Tuning a nanobody against heat shock protein HspQ

Our target is HspQ from Planctomycetota: MRKVEGDSMTGGDDEIFDDLPRFVPGQLVRHRRYGYRGVVVDFDMRCQADDDWYRSNRTQPDRDQPWYHVLADGSSAVTYAAESSLEDDVISAPVRHPVVDRFFEPFDSGAGRYDRNDQPWQGWMQS

Our starting binder is this nanobody: QVQLVESGGGLVQPGRSLRLSCAASGYTISRLSLAWYRQAPGKQRELVASIDYIGSTNYADSVKGRFTISRDNGKNTVYLQMNSLKPEDTAVYYCNVVDGIYWGQGTQVTVSS

The predicted pose of the binder on its target:
Amino acid sequence: MRKVEGDSMTGGDDEIFDDLPRFVPGQLVRHRRYGYRGVVVDFDMRCQADDDWYRSNRTQPDRDQPWYHVLADGSSAVTYAAESSLEDDVISAPVRHPVVDRFFEPFDSGAGRYDRNDQPWQGWMQS
Amino acid sequence: QVQLVESGGGLVQPGRSLRLSCAASGYTISRLSLAWYRQAPGKQRELVASIDYIGSTNYADSVKGRFTISRDNGKNTVYLQMNSLKPEDTAVYYCNVVDGIYWGQGTQVTVSS
């Protein structure tokens, strides 16, 4: 399989790897500061939160990085977290969330992740 | 949709106390970090206090020493004890999971002489 990071001898200053999100939909993540775990359902390449939400964020991570919509385990909450605030989840167990089955195929225990289906994520307008 | 319901607001005189409650239904808060926010008329929403899943707390400088956030995992509820209230504390108070994207109705606190 050809991949951008694979066999390409990029000419000069191509930083395409730095423009890619570290996490992908279906991946399990943990918040470095607040300790919750969840599954990434979607992401934005830059923070899309309005100023009121962003200013209320305690640490105000840089807006100019990927930000992730996360279905928080054991809740109905959806959180929005900067790439710098997240790390890989080491537990590799399913997420308990009322809408996880709407957006994902069943949990793949062998891979420790979910596979995203085609149901669109509406982000801040979710009802 | 987030099912956190704020209550306990009201009209009080300066120097008095109020206790706000944030009751969760439909899920368990024991693995979540929660926070209280407030928004005064004409101002942006600000973080007031937070409590993580292991009980560690943090406060905005403007409320330190006067407000106390606590959690009761058995009742699935987070509280904000607000002592020595000032007119500057007048706002709608919201509870949310930390970094949560959905907001409830909030509860109005008005401190007026």

Let's look at the site. The binder's CDR3 loop pairs its backbone with a target strand at V78 and Y80, beside a target helix carrying W53. CDR1 lies along the target loop from G74 to S76, while CDR2 reaches target Y34, G35 and R58.

Numbering is sequential along each chain, with no antibody scheme, and residues belong to the binder unless marked as the target's. Every structure and outcome here is computed by a model, not measured. We compare each candidate with the current lead, initially the starting nanobody.

1. T28->E + I101->S underperforms in silico. In the current lead, T28 makes a backbone hydrogen bond with target G74, and I101 nestles against target V78, T79, Y80 and W124. Small, polar serine probably covers that largely hydrophobic patch poorly. The model cannot place this candidate reliably, though, and either substitution could be responsible.

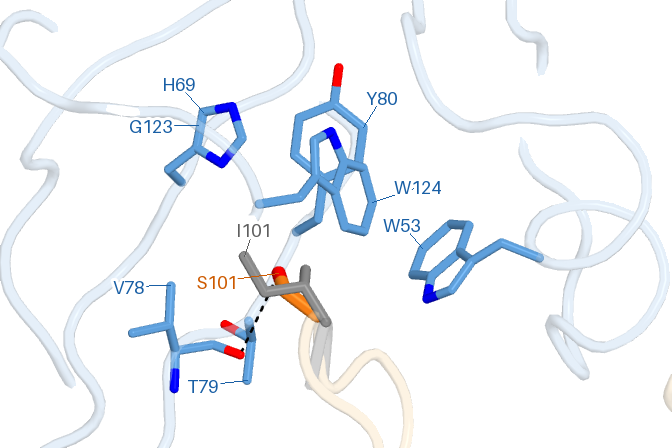
I101->S near target V78, Y80 and W124, with the old side chain gray, the new one orange and target residues blue. In every panel, a dashed line is a polar contact in that particular model; the text goes by what most predictions agree on, which may be fewer bonds.

2. R31->W + D99->M is predicted to impair binding severely. R31 in CDR1 sits near target R96, another positive charge, while D99 in CDR3 touches target W53 and hydrogen-bonds to target N57 and Y80. Any relief from charge repulsion may be outweighed by the difficulty of fitting two bulky side chains, but their placement is uncertain.

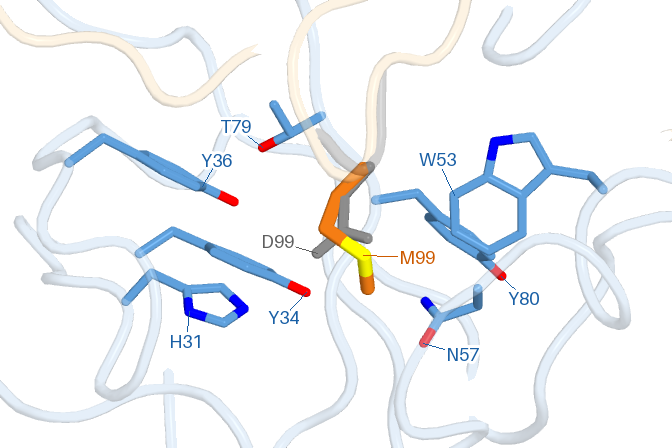
D99->M laid onto the earlier design's pose, beside target W53, N57 and Y80.

3. For D99->W + I101->V, the predicted effect is strongly negative. Both positions pair their backbones with the target strand in the current lead. Tryptophan may crowd that pairing, and valine offers one carbon fewer for packing. With no dependable structure, these remain inferences.

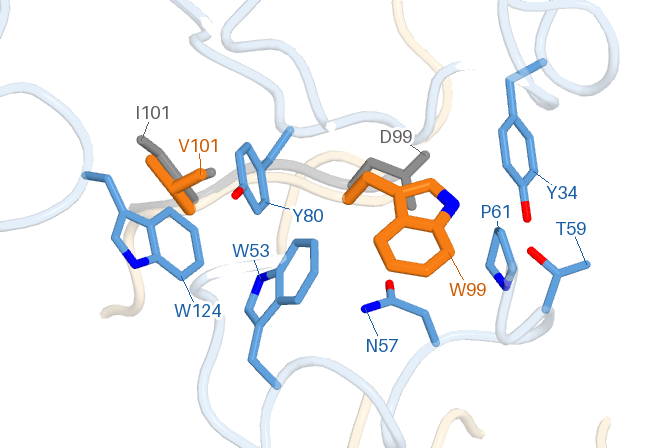
D99->W + I101->V among target W53, N57, Y80 and W124.

4. G26->Q + G100->N outperforms the start in silico and becomes the current lead. Position 26 has no stable target contact before or after. N100 keeps glycine's backbone hydrogen bond to target W53, and adds packing against target A77 and a hydrogen bond to the backbone of target V78. Neighboring D99 now touches target T79. The short amide, well suited to bonding with a strand edge, is the likelier contributor, although it is not tested alone.

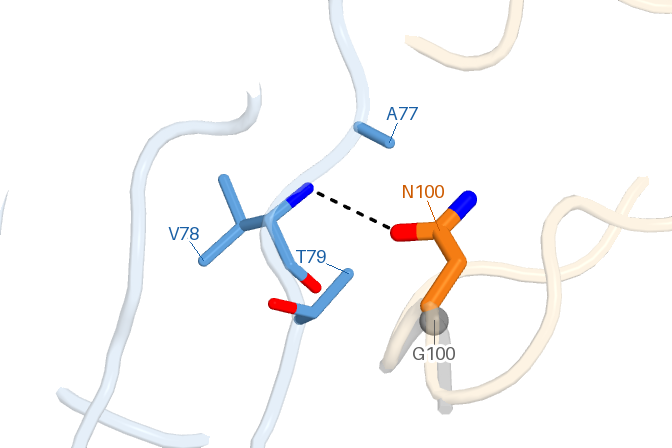
G100->N beside target A77, V78 and T79.

5. N58->R + I101->V is far less likely to bind, by the model. In CDR2, N58 touches and hydrogen-bonds to target R58, so arginine would bring two positive charges together. Valine may also loosen the fit of position 101 against target V78 and W124. The new contacts are unresolved.

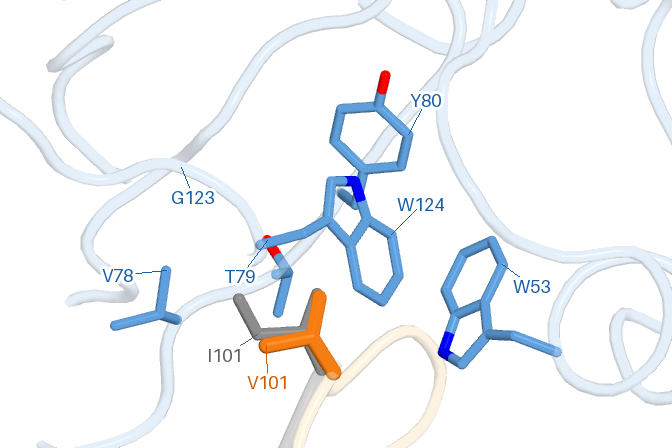
I101->V near target V78, Y80 and W124.

6. Y27->A + S33->T underperforms badly in silico. Y27 lies across target S75, S76 and A77, with a hydrogen bond to that S76, and S33 bonds to the backbone of target Y34. Alanine has neither reach nor a hydroxyl, and threonine's extra methyl might fit awkwardly at 33. No reliable complex emerges to tell us which matters.

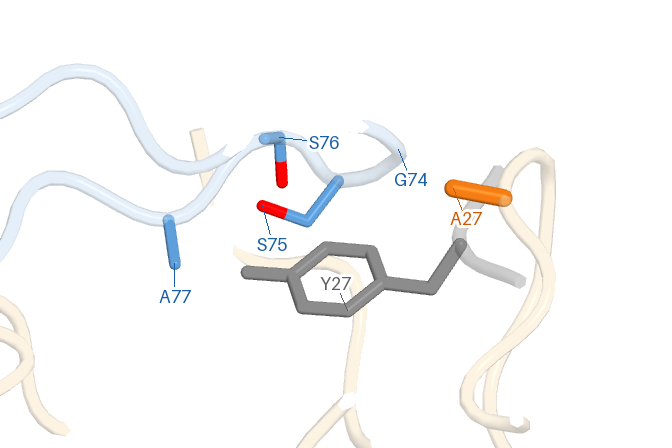
Y27->A beside target S75, S76 and A77.

7. The predicted effect of R31->Y + L32->I is negative. In the current lead, R31 only grazes target Y36, and L32 rests against target S75. Isoleucine branches closer to the backbone and might disturb CDR1, but the candidate's placement is uncertain, and these sparse contacts do not explain the loss.

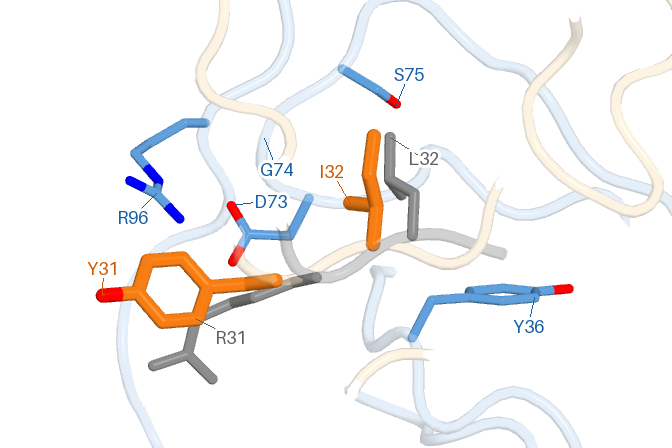
R31->Y + L32->I near target Y36, D73, S75 and R96.

8. Y27->T + L32->F is predicted to improve binding greatly, and we carry both forward. Where leucine touches only target S75, F32 spans target Y36, A72, G74 and S75, suggesting that its broad ring fills unused space. The smaller T27 still touches target S75 and hydrogen-bonds to the backbone of target S76, which also gains a backbone bond with binder Q26. S33 loses its bond to target Y34, and D99 its contact with target T79. A closer CDR1 fit seems to outweigh those losses, though we cannot divide the credit.

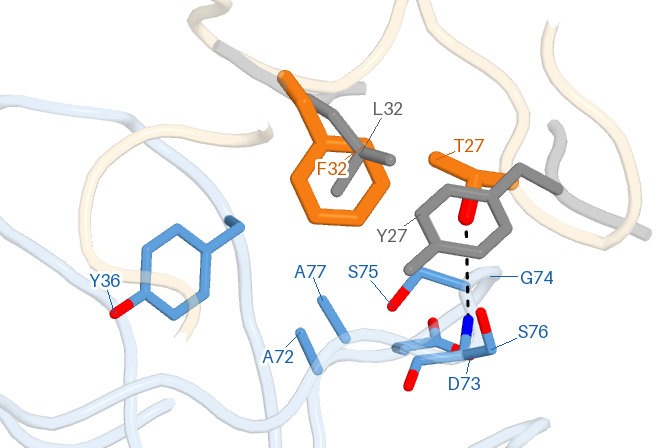
Y27->T + L32->F with target Y36, A72, G74, S75 and S76.

9. With N58->F + I101->S, the model makes binding much less likely. N58 leans on target R58, and I101 on target V78, Y80 and W124. We get no trustworthy new arrangement. Serine at 101 again accompanies a loss, consistent with a need for hydrophobic packing, but the larger residue at 58 may contribute.

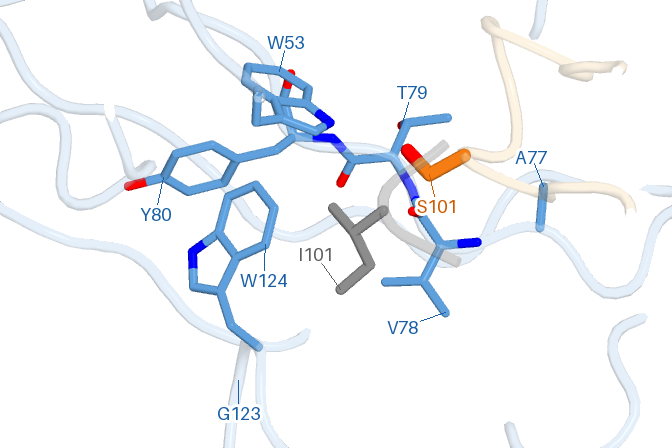
I101->S laid onto the earlier design's pose, near target V78, Y80 and W124.

10. D99->K + N100->A has a large negative predicted effect. Alanine lacks the amide with which N100 can bond to target V78. Lysine replaces a short acid, hydrogen-bonded to target N57, with a long positive chain. Either could unsettle CDR3, whose new position the model leaves uncertain.

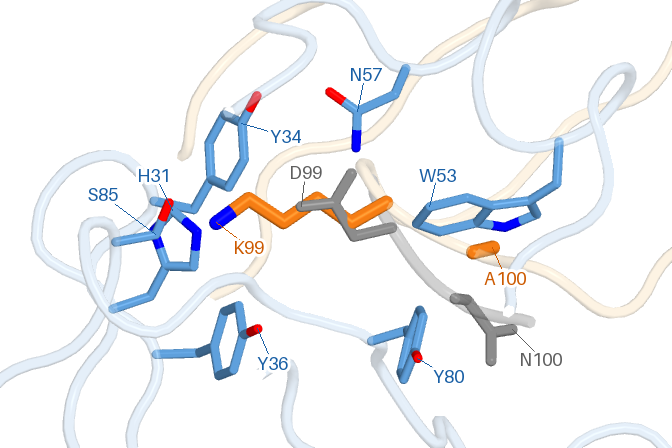
D99->K + N100->A laid onto the earlier design's pose, with target W53, N57 and Y80.

11. N58->R + I101->L underperforms the current lead in silico. L101 preserves isoleucine's backbone bond to target V78 and its packing with target V78, Y80 and W124. The new arginine, however, sits close to target R33 and R58, in place of a neutral contact. Charge repulsion is therefore the more apparent explanation, although leucine's shape may also carry a cost.

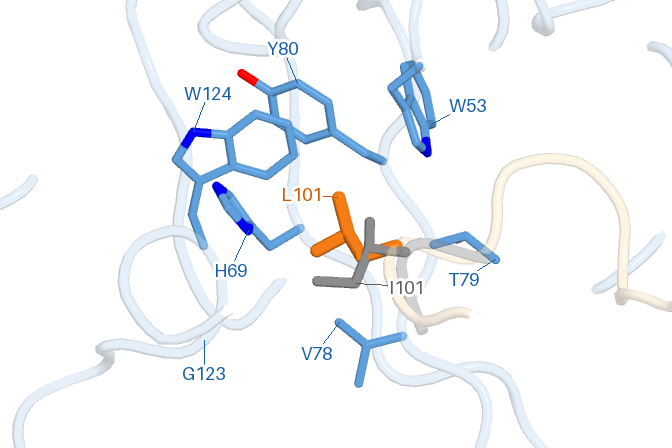
I101->L among target V78, Y80 and W124.

12. N100->Q + I101->L is predicted to impair binding sharply. Glutamine keeps the amide but extends it by one carbon, which could spoil the hydrogen bond to target V78. Leucine may compound the problem by altering the packing next door. The model finds no convincing placement, so we cannot check either idea.

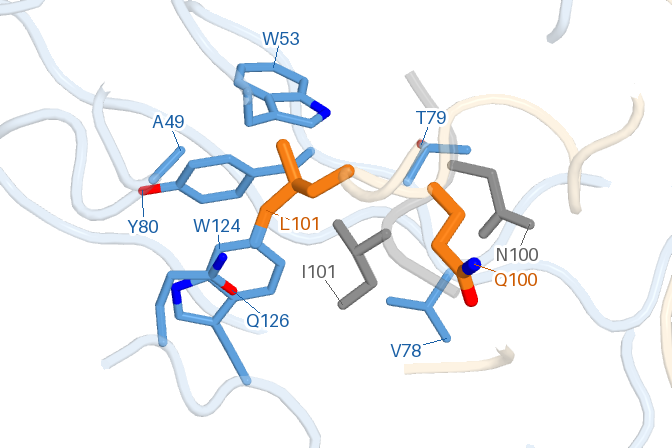
N100->Q + I101->L near target W53, V78, Y80 and W124.

13. Q26->L + D99->G is more likely to bind, by the model, and takes over as the current lead. L26 keeps the backbone bond to target S76 and adds packing against it. G99 gives up the hydrogen bond to target N57 but retains the backbone bond to target Y80, while framework Q44 stops packing against target R55. So the aspartate is dispensable here. Glycine may ease the strand pairing or avoid burying a charge, though the gain could also come from leucine.

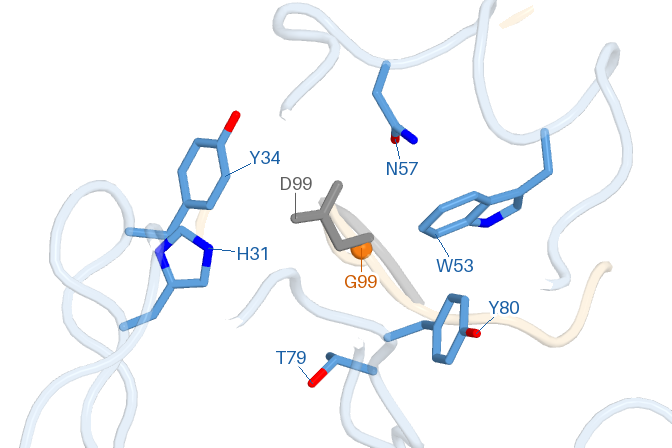
D99->G beside target W53, N57 and Y80.

14. L26->Q + F32->N underperforms by a wide margin in silico. Q26 holds the backbone bond to target S76 but loses the packing, and Q44 regains its contact with target R55. N32 merely brushes target G74 and S75, no longer reaching target Y36 or A72. Since glutamine at 26 appears in earlier leads, losing the aromatic ring is probably the larger cost.

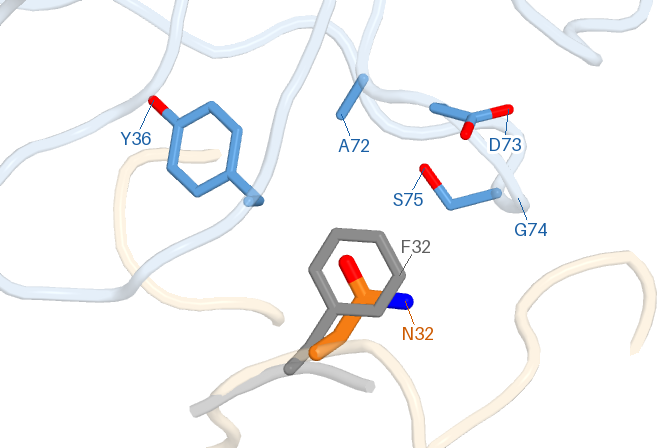
F32->N near target Y36, A72, G74 and S75.

15. For L26->H + N100->W, the predicted effect is heavily negative. Histidine puts a polar ring where leucine meets target S76. Tryptophan is probably too large for the spot where N100 fits against target A77 and V78. That reading rests on the current lead's contacts, as the candidate's are unresolved.

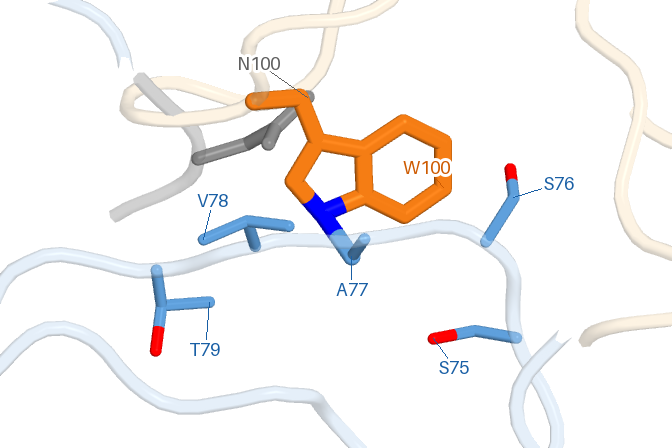
N100->W beside target S76, A77 and V78.

16. T27->S + V98->F is predicted to impair binding substantially. S27 still touches target S75 but loses the hydrogen bond to target S76, perhaps because threonine's methyl helps orient the hydroxyl. F98 keeps valine's contact with target Y34 and also reaches target R58. Elsewhere, L26 loses its backbone bond to target S76, L47 leaves target R58, and V97 leaves target A77. The larger ring may gain its contact by displacing the rest of the interface.

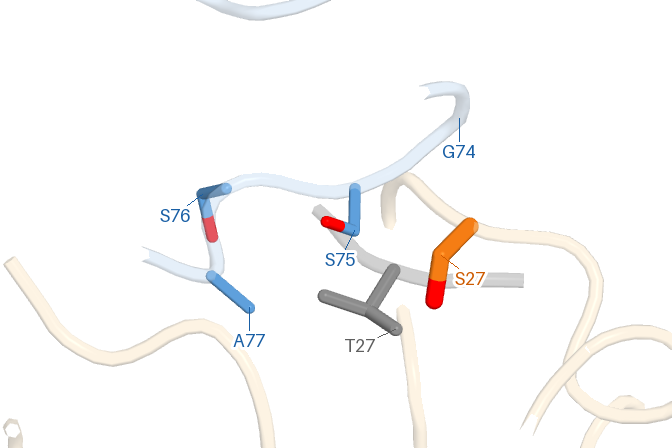
T27->S with target G74, S75, S76 and A77.

The best design overall is candidate 13, which carries G26->L + Y27->T + L32->F + D99->G + G100->N. It far outperforms the start in silico, and the model is confident in its interface.

Here is its sequence: QVQLVESGGGLVQPGRSLRLSCAASLTTISRFSLAWYRQAPGKQRELVASIDYIGSTNYADSVKGRFTISRDNGKNTVYLQMNSLKPEDTAVYYCNVVGNIYWGQGTQVTVSS

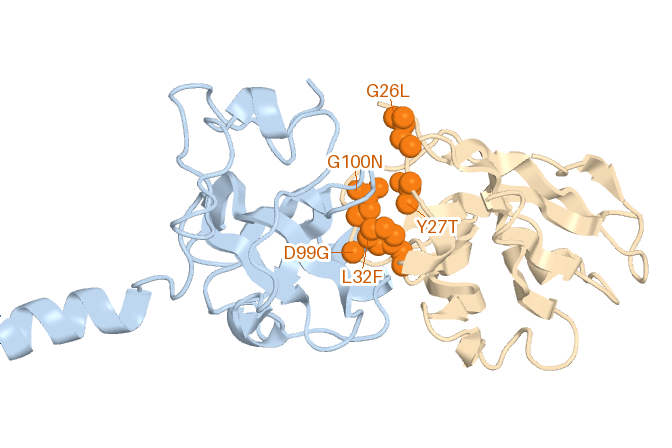
The whole final complex, with the target pale blue, the binder pale orange and side chains that differ from the start as orange spheres.

So what does HspQ want from a binder? The predictions favor backbone pairing in two places, supported by closely fitting side chains. In CDR3, they favor glycine at 99 opposite target Y80, a short amide at 100 bonding to target V78, and hydrophobic isoleucine at 101 against target V78, Y80 and W124. In CDR1, they favor leucine at 26 and threonine at 27 along target S75 and S76, the backbone bond from T28 to target G74, and an aromatic ring at 32 reaching target Y36 and A72.

They disfavor a positive charge at 58 near target R33 and R58, bulky side chains at 98 through 100, and small polar residues at 32 or 101. Because the substitutions all come in pairs, each single-position preference remains an inference.